# Nanobody substitutions against a protein adenylyltransferase

Target, a protein adenylyltransferase: MNPLIVSREKKIEEFCKKWNVRELLVFGSALRADFRPESDIDIIVDFKPGSVHTLLHLAKMEEELERVFGRRIDLITRKAIEQSRNHIRKKTILSTMVPVYVA

Starting nanobody: QVQLQESGGGLVQAGGSLRLSCAASGFSFSRALMGWYRQAPGKEREFVAAIYGRGNTEYADSVKGRFTISRDNAKNTVYLQMNSLKPEDTAVYYCAANGLRGYFLRQYWGQGTQVTVSS

A model of the two together, with the target as the first chain:
């Protein structure tokens, strides 16, 4: 995990400023010791207050993050997780997510 | 600066117990993912246990039911209680942290503590 972040810090910061991101967090396989270079990364985006983003904006963000990390990204907003009706998945994600960037 | 200092390793007979501690400083501990890894002679370093900031835990299959990871955020310390030790558990045990320093996640490793289990 650390090599992915360290080599890409400038690009991550530029992304977060562009899209008014307060925090980027990861969960799932990206945190595991057996994380492979080709593995997908599950990213949670938490926006600064007052930010409004369309579904088209979210699709663009996912494409940009894929270019930043050089692999497939599954992007979800913190709001979408908090509104999820799958209470077990919601609790698991919220209790196991780890911040990788905080503005 | 960041420090991870392990303690509690030593020599113990099979079936015995040890408790490892890892005292941490220099990064945001309370939100950090803390873990224990081990490396036996001639083998790759392997995952043992991890604990998230909110207390969720994960274990390697080889240690489930015998080892318990815990944390004390007030003392910035993570523990590994190792029960029913086997000769196969002999290794250097490393504390690892994934935590924020400044704006970004960083990974840190301790120097390791030797655990030797005699038959």
């Amino acid at each position: 995990m650390n090599p992915l972040i360290v080599s890409r810090e400038k690009k991550i910061e530029e992304f977060c400023k562009k899209w008014n991101v307060r925090e980027l967090l990861v969960f799932g396989s990206a945190l595991r010791a057996d994380f492979r270079p080709e593995s997908d990364i599950d990213i949670i985006v938490d926006f600064k207050p007052g930010s409004v983003h369309t579904l088209l904006h979210l699709a663009k963000m996912e494409e940009e993050l894929e270019r930043v990390f050089g692999r497939r990204i599954d992007l979800i907003t913190r709001k979408a997780i908090e509104q999820s009706r799958n209470h077990i998945r919601k609790k698991t994600i919220l209790s196991t997510m780890v911040p990788v960037y905080v503005a | 600066q960041v420090q991870l200092q392990e303690s509690g390793g030593g020599l113990v007979q099979a079936g015995g117990s040890l408790r490892l501690s890892c005292a941490a400083s220099g990064f945001s501990f309370s939100r950090a993912l803390m873990g224990w890894y081990r490396q036996a002679p001639g083998k790759e370093r392997e995952f043992v246990a991890a604990i998230y900031g909110r207390g969720n835990t994960e274990y390697a299959d080889s240690v489930k039911g015998r080892f318990t990871i815990s944390r004390d955020n007030a003392k910035n310390t993570v523990y590994l209680q190792m029960n029913s030790l086997k000769p196969e558990d002999t290794a250097v045990y490393y504390c690892a942290a994934n935590g924020l320093r400044g704006y970004f996640l960083r990974q840190y490793w301790g120097q390791g503590t030797q655990v030797t289990v005699s038959s």

The target site combines a strand running from Val98 to Val102, nearby helical residues including Glu9, Leu31, Ser95 and Thr96, and the charged Glu23 and Arg32. Numbering is sequential along each chain and follows no antibody scheme. Every structure and effect on binding here comes from computation rather than experiment. Each step modifies the reference, the best design so far.

## The helical contacts

Step 1. Is L33G+R106K predicted to improve on the starting design?

Result: No, it is a large step backward. Binder Leu33 originally rests against target Leu31, and binder Arg106 forms a salt bridge with target Glu9. The variant has no reliable pose, so neither substitution can be singled out.

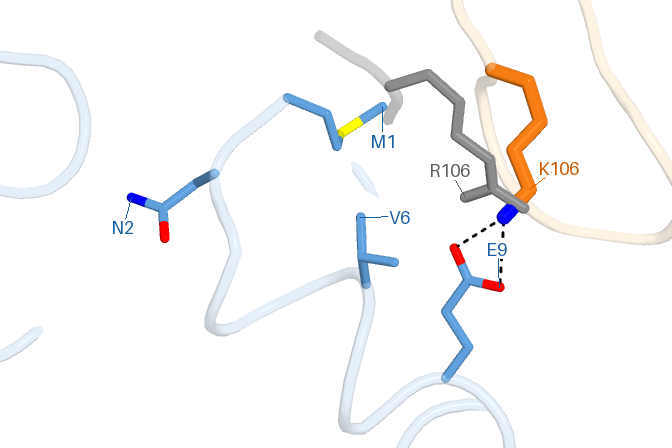
R106K near target Val6 and Glu9, with the old side chain gray, the new one orange and target residues blue. Throughout, dashed lines are the polar contacts of just the one model drawn; some don't hold up in repeat predictions, and the text doesn't count them.

Step 2. Does L33Y+R106K leave predicted binding intact?

Result: No, it severely impairs it. Again the binder cannot be placed with confidence. Glycine may be too small and tyrosine too bulky beside target Leu31, but the shared lysine, lacking arginine's broad guanidinium group, could explain both results.

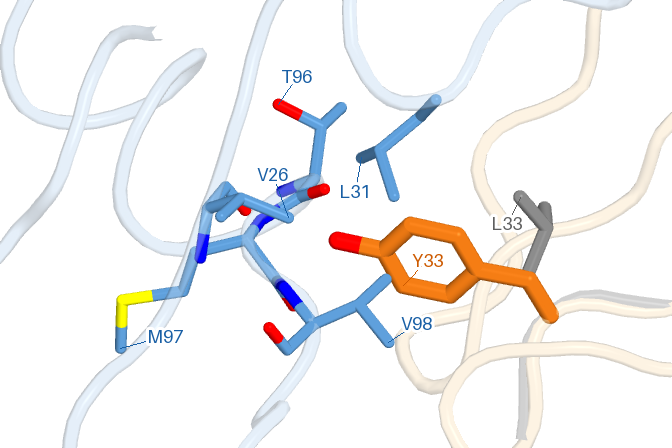
L33Y, overlaid on the reference pose, near target Leu31 and Val98.

## CDR2 and CDR3 along the target strand

Step 3. How does Y52L+Y103F affect modelled affinity?

Result: It decreases sharply. Binder Tyr52 normally covers target Thr96 and Val98, while binder Tyr103 lies against target Tyr101 and Ala103. No dependable pose shows whether the lost ring or the lost hydroxyl at 103 matters more.

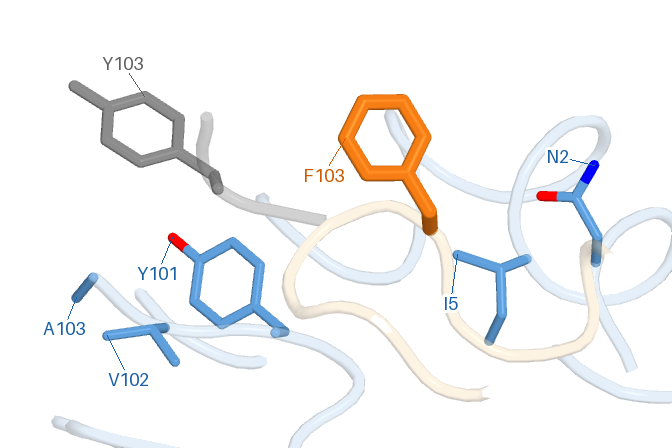
Y103F, overlaid on the reference pose, near target Tyr101 and Ala103.

Step 4. Is R54G+Y103G expected to bind more strongly than the reference?

Result: Yes, and it becomes the reference. Gly54 only grazes target Ser95, where arginine packed. Gly103 gives up the tyrosine's packing but keeps the backbone hydrogen bond to target Val102. Elsewhere, binder Tyr52 and Asn98 gain target Leu31 and Met1, respectively, while contacts with target Ile12 and Asn2 disappear. Glycine may let the loops settle better.

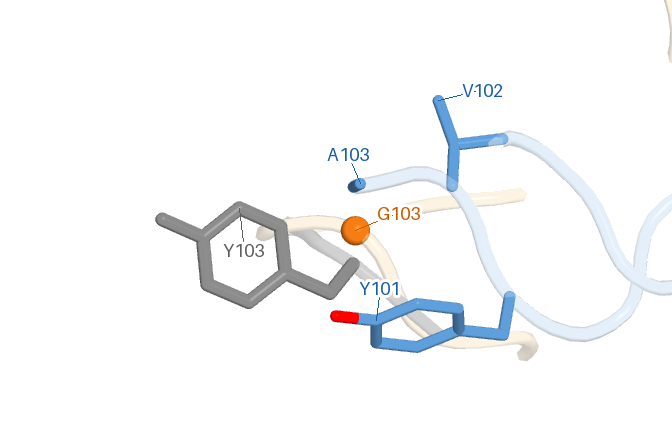
Y103G beside target Tyr101, Val102 and Ala103.

Step 5. Is Y52A+L100M a predicted improvement?

Result: No, it is a major setback, with no trustworthy pose. Alanine probably cannot replace the ring's packing against target Leu31, Thr96 and Val98. Flexible methionine may also fit target Pro99 and Val102 less snugly than leucine.

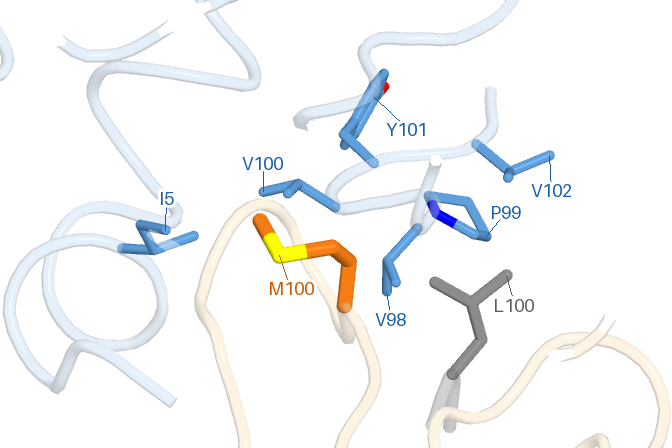
L100M, overlaid on the reference pose, near target Pro99 and Val102.

Step 6. Does G103A+F104P preserve computed binding?

Result: No, it greatly impairs it, leaving the pose uncertain. In the reference, binder Gly103 bonds to target Val102, and binder Phe104 lies against target Glu9, Glu13 and Tyr101. Proline removes the aromatic surface and may distort the adjoining backbone, though alanine could contribute.

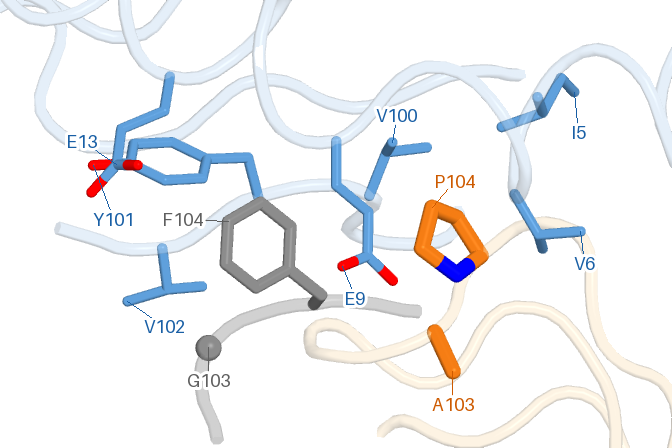
G103A+F104P, overlaid on the reference pose, near target Glu9, Glu13 and Tyr101.

Step 7. What does Y52F+G103R do to predicted affinity?

Result: Affinity increases, and both substitutions carry forward. Arg103 keeps the backbone bond, lies along target Tyr101 and Val102, and forms a salt bridge with target Glu13. Phe52 retains target Leu31 and Thr96 but loses Val98, and binder Gly54 gains a backbone hydrogen bond to target Ser95. Arginine's long, charged side chain plausibly helps.

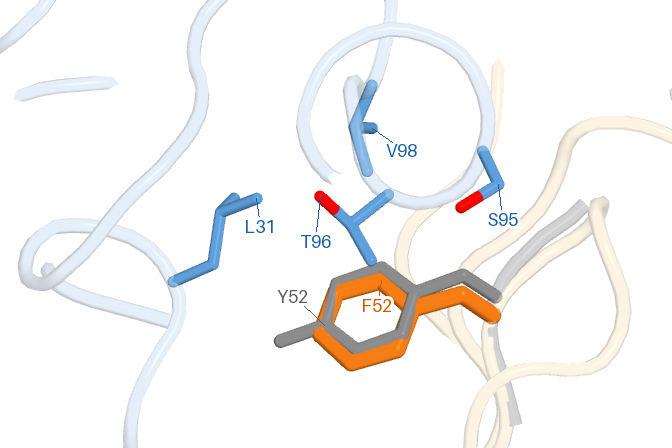
Y52F beside target Leu31, Thr96 and Val98.

Step 8. Is N98S+R103G a stronger predicted binder than the reference?

Result: No, much weaker. Ser98 touches target Met1 as asparagine did. Gly103 keeps only the backbone bond, so the lost arginine contacts are the likelier cause.

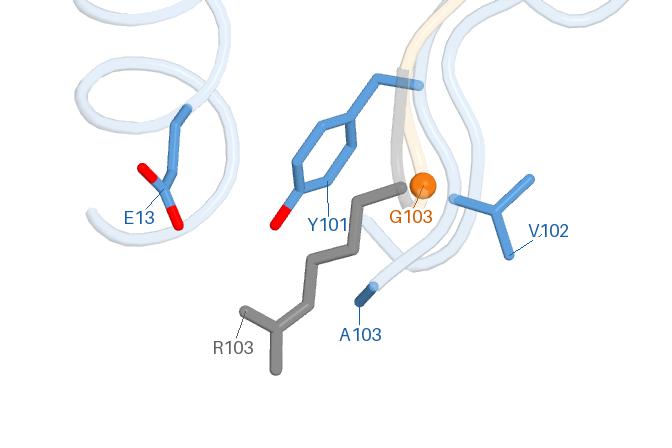
R103G beside target Glu13, Tyr101 and Val102.

Step 9. Is F52Y+N98S expected to improve on the reference?

Result: Yes, and it becomes the reference. Tyr52 still meets target Leu31 and Thr96, and Ser98 still meets target Met1, so these contacts do not explain the gain. Elsewhere, binder Glu58 and Gln107 add packing against target Arg32 and Val6, respectively, while binder Leu33 leaves target Leu31. Serine's presence here further implicates R103G in step 8.

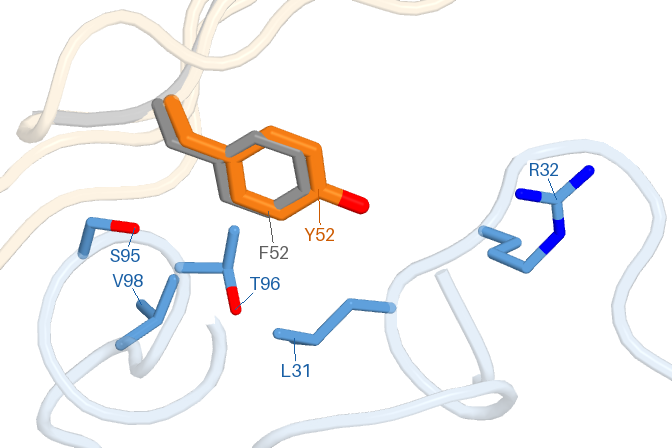
F52Y beside target Leu31, Arg32 and Thr96.

## Polar contacts and nearby packing

Step 10. Does R31K+G54L leave modelled binding intact?

Result: No, it badly impairs it. Binder Arg31 pairs with target Glu23 and rests on target Pro99, whereas lysine holds no lasting contact despite its matching charge. Leu54 trades the backbone bond to target Ser95 for packing. Either loss could matter.

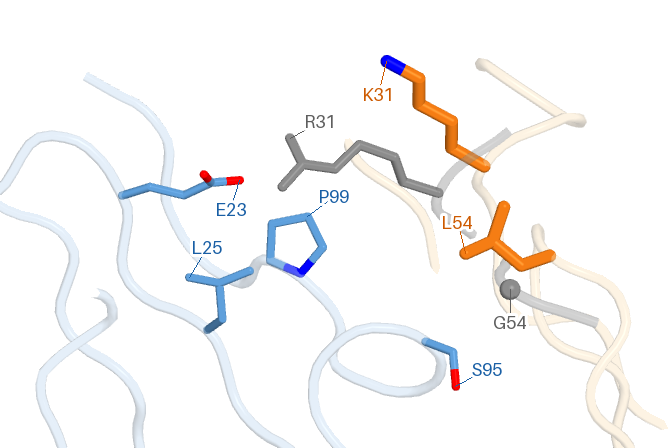
R31K+G54L near target Glu23, Ser95 and Pro99.

Step 11. How does R103V+F104R affect computed affinity?

Result: It falls steeply. The binder adopts a different pose in which neither position keeps hold of the target. The backbone bond to target Val102 and the aromatic packing both vanish, suggesting that nearby glutamates are not enough to make position 104 suit arginine.

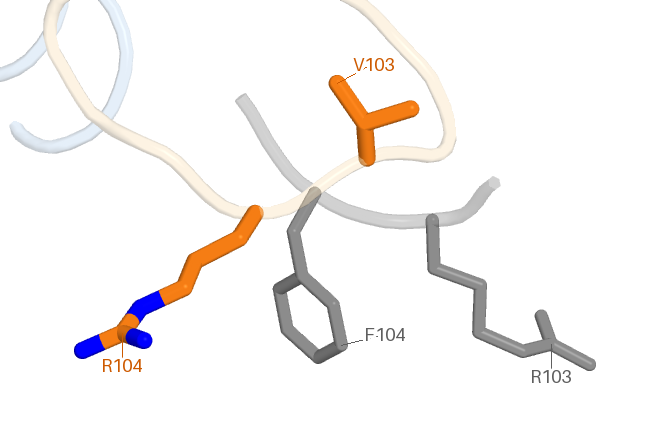
R103V+F104R, with the reference binder overlaid on the variant's pose.

Step 12. Is Y52N+S98L predicted to bind more strongly?

Result: No, far more weakly. Asn52 hydrogen-bonds to the backbone of target Ser95 instead of covering target Leu31 and Thr96, and binder Gly54 loses its own bond to that serine. Leu98 still touches target Met1. The new polar contact seems a poor exchange for a ring.

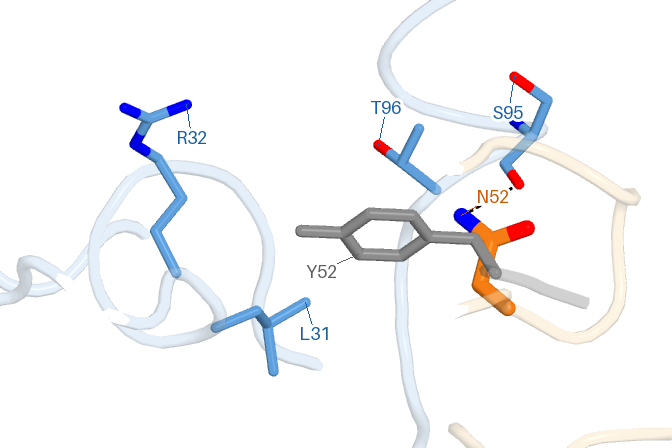
Y52N beside target Leu31, Ser95 and Thr96.

Step 13. Is G53D+R106Q a predicted improvement?

Result: No, it is a large step backward, without a reliable pose. Aspartate adds bulk and charge where binder Gly53 just brushes target Ser95. Neutral glutamine cannot reproduce binder Arg106's salt bridge with target Glu9. Both may hurt.

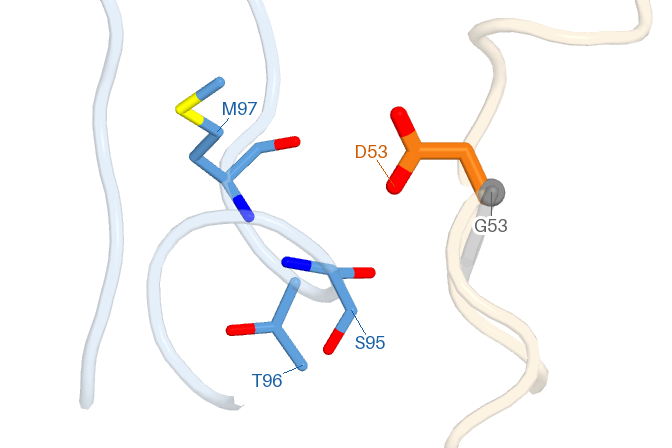
G53D, overlaid on the reference pose, near target Ser95 and Thr96.

Step 14. Does G54A+N56Q preserve expected binding?

Result: No, it impairs it. Binder Gly54 and Asn56 both hydrogen-bond to target Ser95, whereas their replacements merely rest against it. Packing against target Thr96 persists, and other contacts shift. This patch appears to favor precise hydrogen-bond geometry.

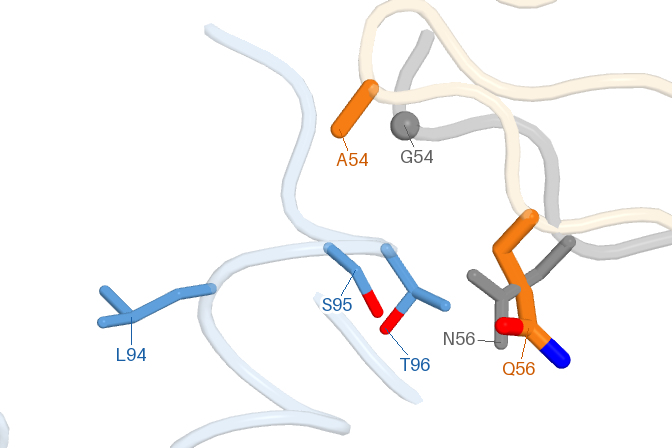
G54A+N56Q beside target Leu94, Ser95 and Thr96.

## The hydrophobic contacts

Step 15. What does L100D+R103Y do to modelled affinity?

Result: It drops sharply, and no dependable pose emerges. Aspartate puts a probably costly charge where leucine meets nonpolar target Pro99 and Val102. Tyrosine also replaces the arginine lying along target Tyr101, with unknown effect.

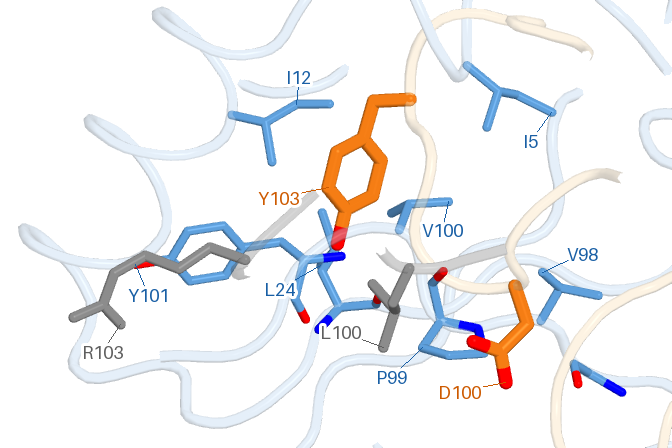
L100D+R103Y, overlaid on the reference pose, near target Pro99 and Tyr101.

Step 16. Is L100I+L105G a stronger predicted binder?

Result: No, far weaker, with an uncertain pose. Binder Leu105 nestles among target Met1, Val6, Val98 and Val100, bonding to the backbone of Val100. Glycine would probably leave a cavity, while isoleucine changes the branching beside target Pro99 and Val102.

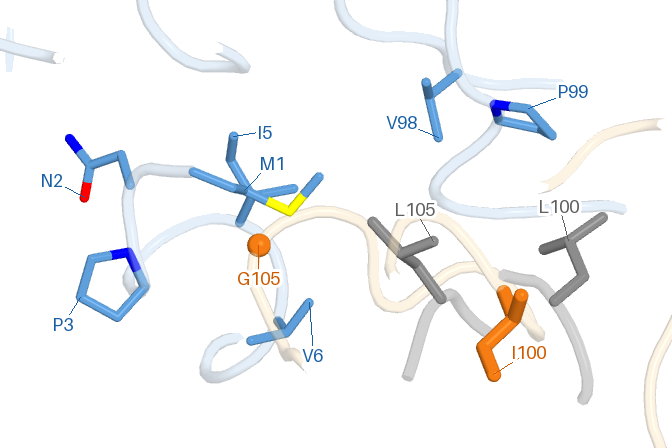
L100I+L105G, overlaid on the reference pose, near target Met1, Val6 and Pro99.

Step 17. Is Y52K+S98A expected to improve on the reference?

Result: No, it is much worse and cannot be placed reliably. Lysine replaces the ring against target Leu31 and Thr96 with a flexible, charged chain, while alanine removes a hydroxyl near target Met1. Steps 3, 5 and 12 also point toward the lost ring.

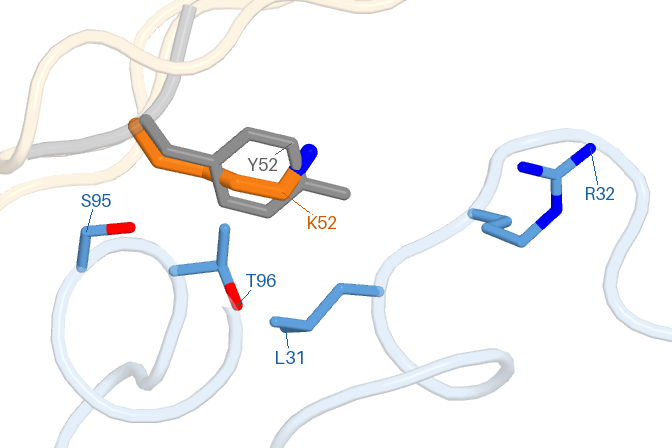
Y52K near target Leu31, Arg32 and Thr96.

Step 18. Does R31K+L100W leave predicted binding intact?

Result: No, it severely impairs it, leaving no trustworthy pose. Lysine may again lose target Glu23, and tryptophan may be too large for leucine's place against target Pro99 and Val102.

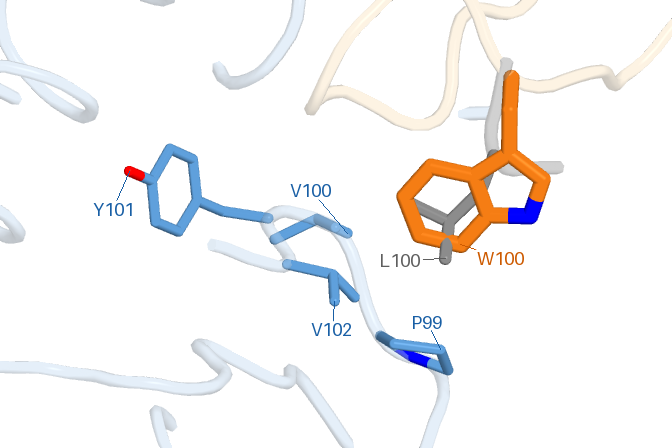
L100W near target Pro99 and Val102.

## The whole interface

The best design comes from step 9. It carries R54G+N98S+Y103R and is predicted to bind far better than the start, with a confidently modelled interface.

Its sequence: QVQLQESGGGLVQAGGSLRLSCAASGFSFSRALMGWYRQAPGKEREFVAAIYGGGNTEYADSVKGRFTISRDNAKNTVYLQMNSLKPEDTAVYYCAASGLRGRFLRQYWGQGTQVTVSS

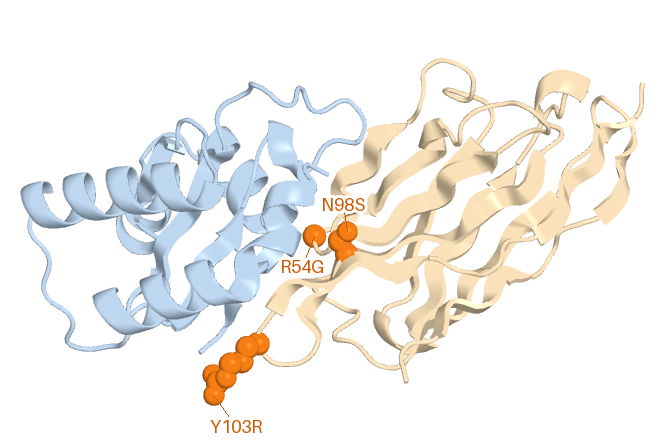
The final complex, with the target pale blue, the binder pale orange and side chains differing from the start as orange spheres.

Because substitutions come in pairs, individual preferences are inferences. The predictions favor a CDR3 that pairs its backbone with target Val100 and Val102, supported by binder leucines at 100 and 105, phenylalanine at 104 and arginine at 103. That arginine keeps its packing in the best design, though not its salt bridge.

In CDR2, they favor an aromatic ring at 52, with Gly54 and Asn56 hydrogen-bonding to target Ser95. Binder Arg31, Glu58 and Arg106 complement target Glu23, Arg32 and Glu9, respectively.

The predictions disfavor replacing binder Arg31 or Arg106, even with lysine, adding side chains at 53 or 54, changing the shape or charge of Leu100, and removing the hydrophobic bulk at 52, 104 or 105.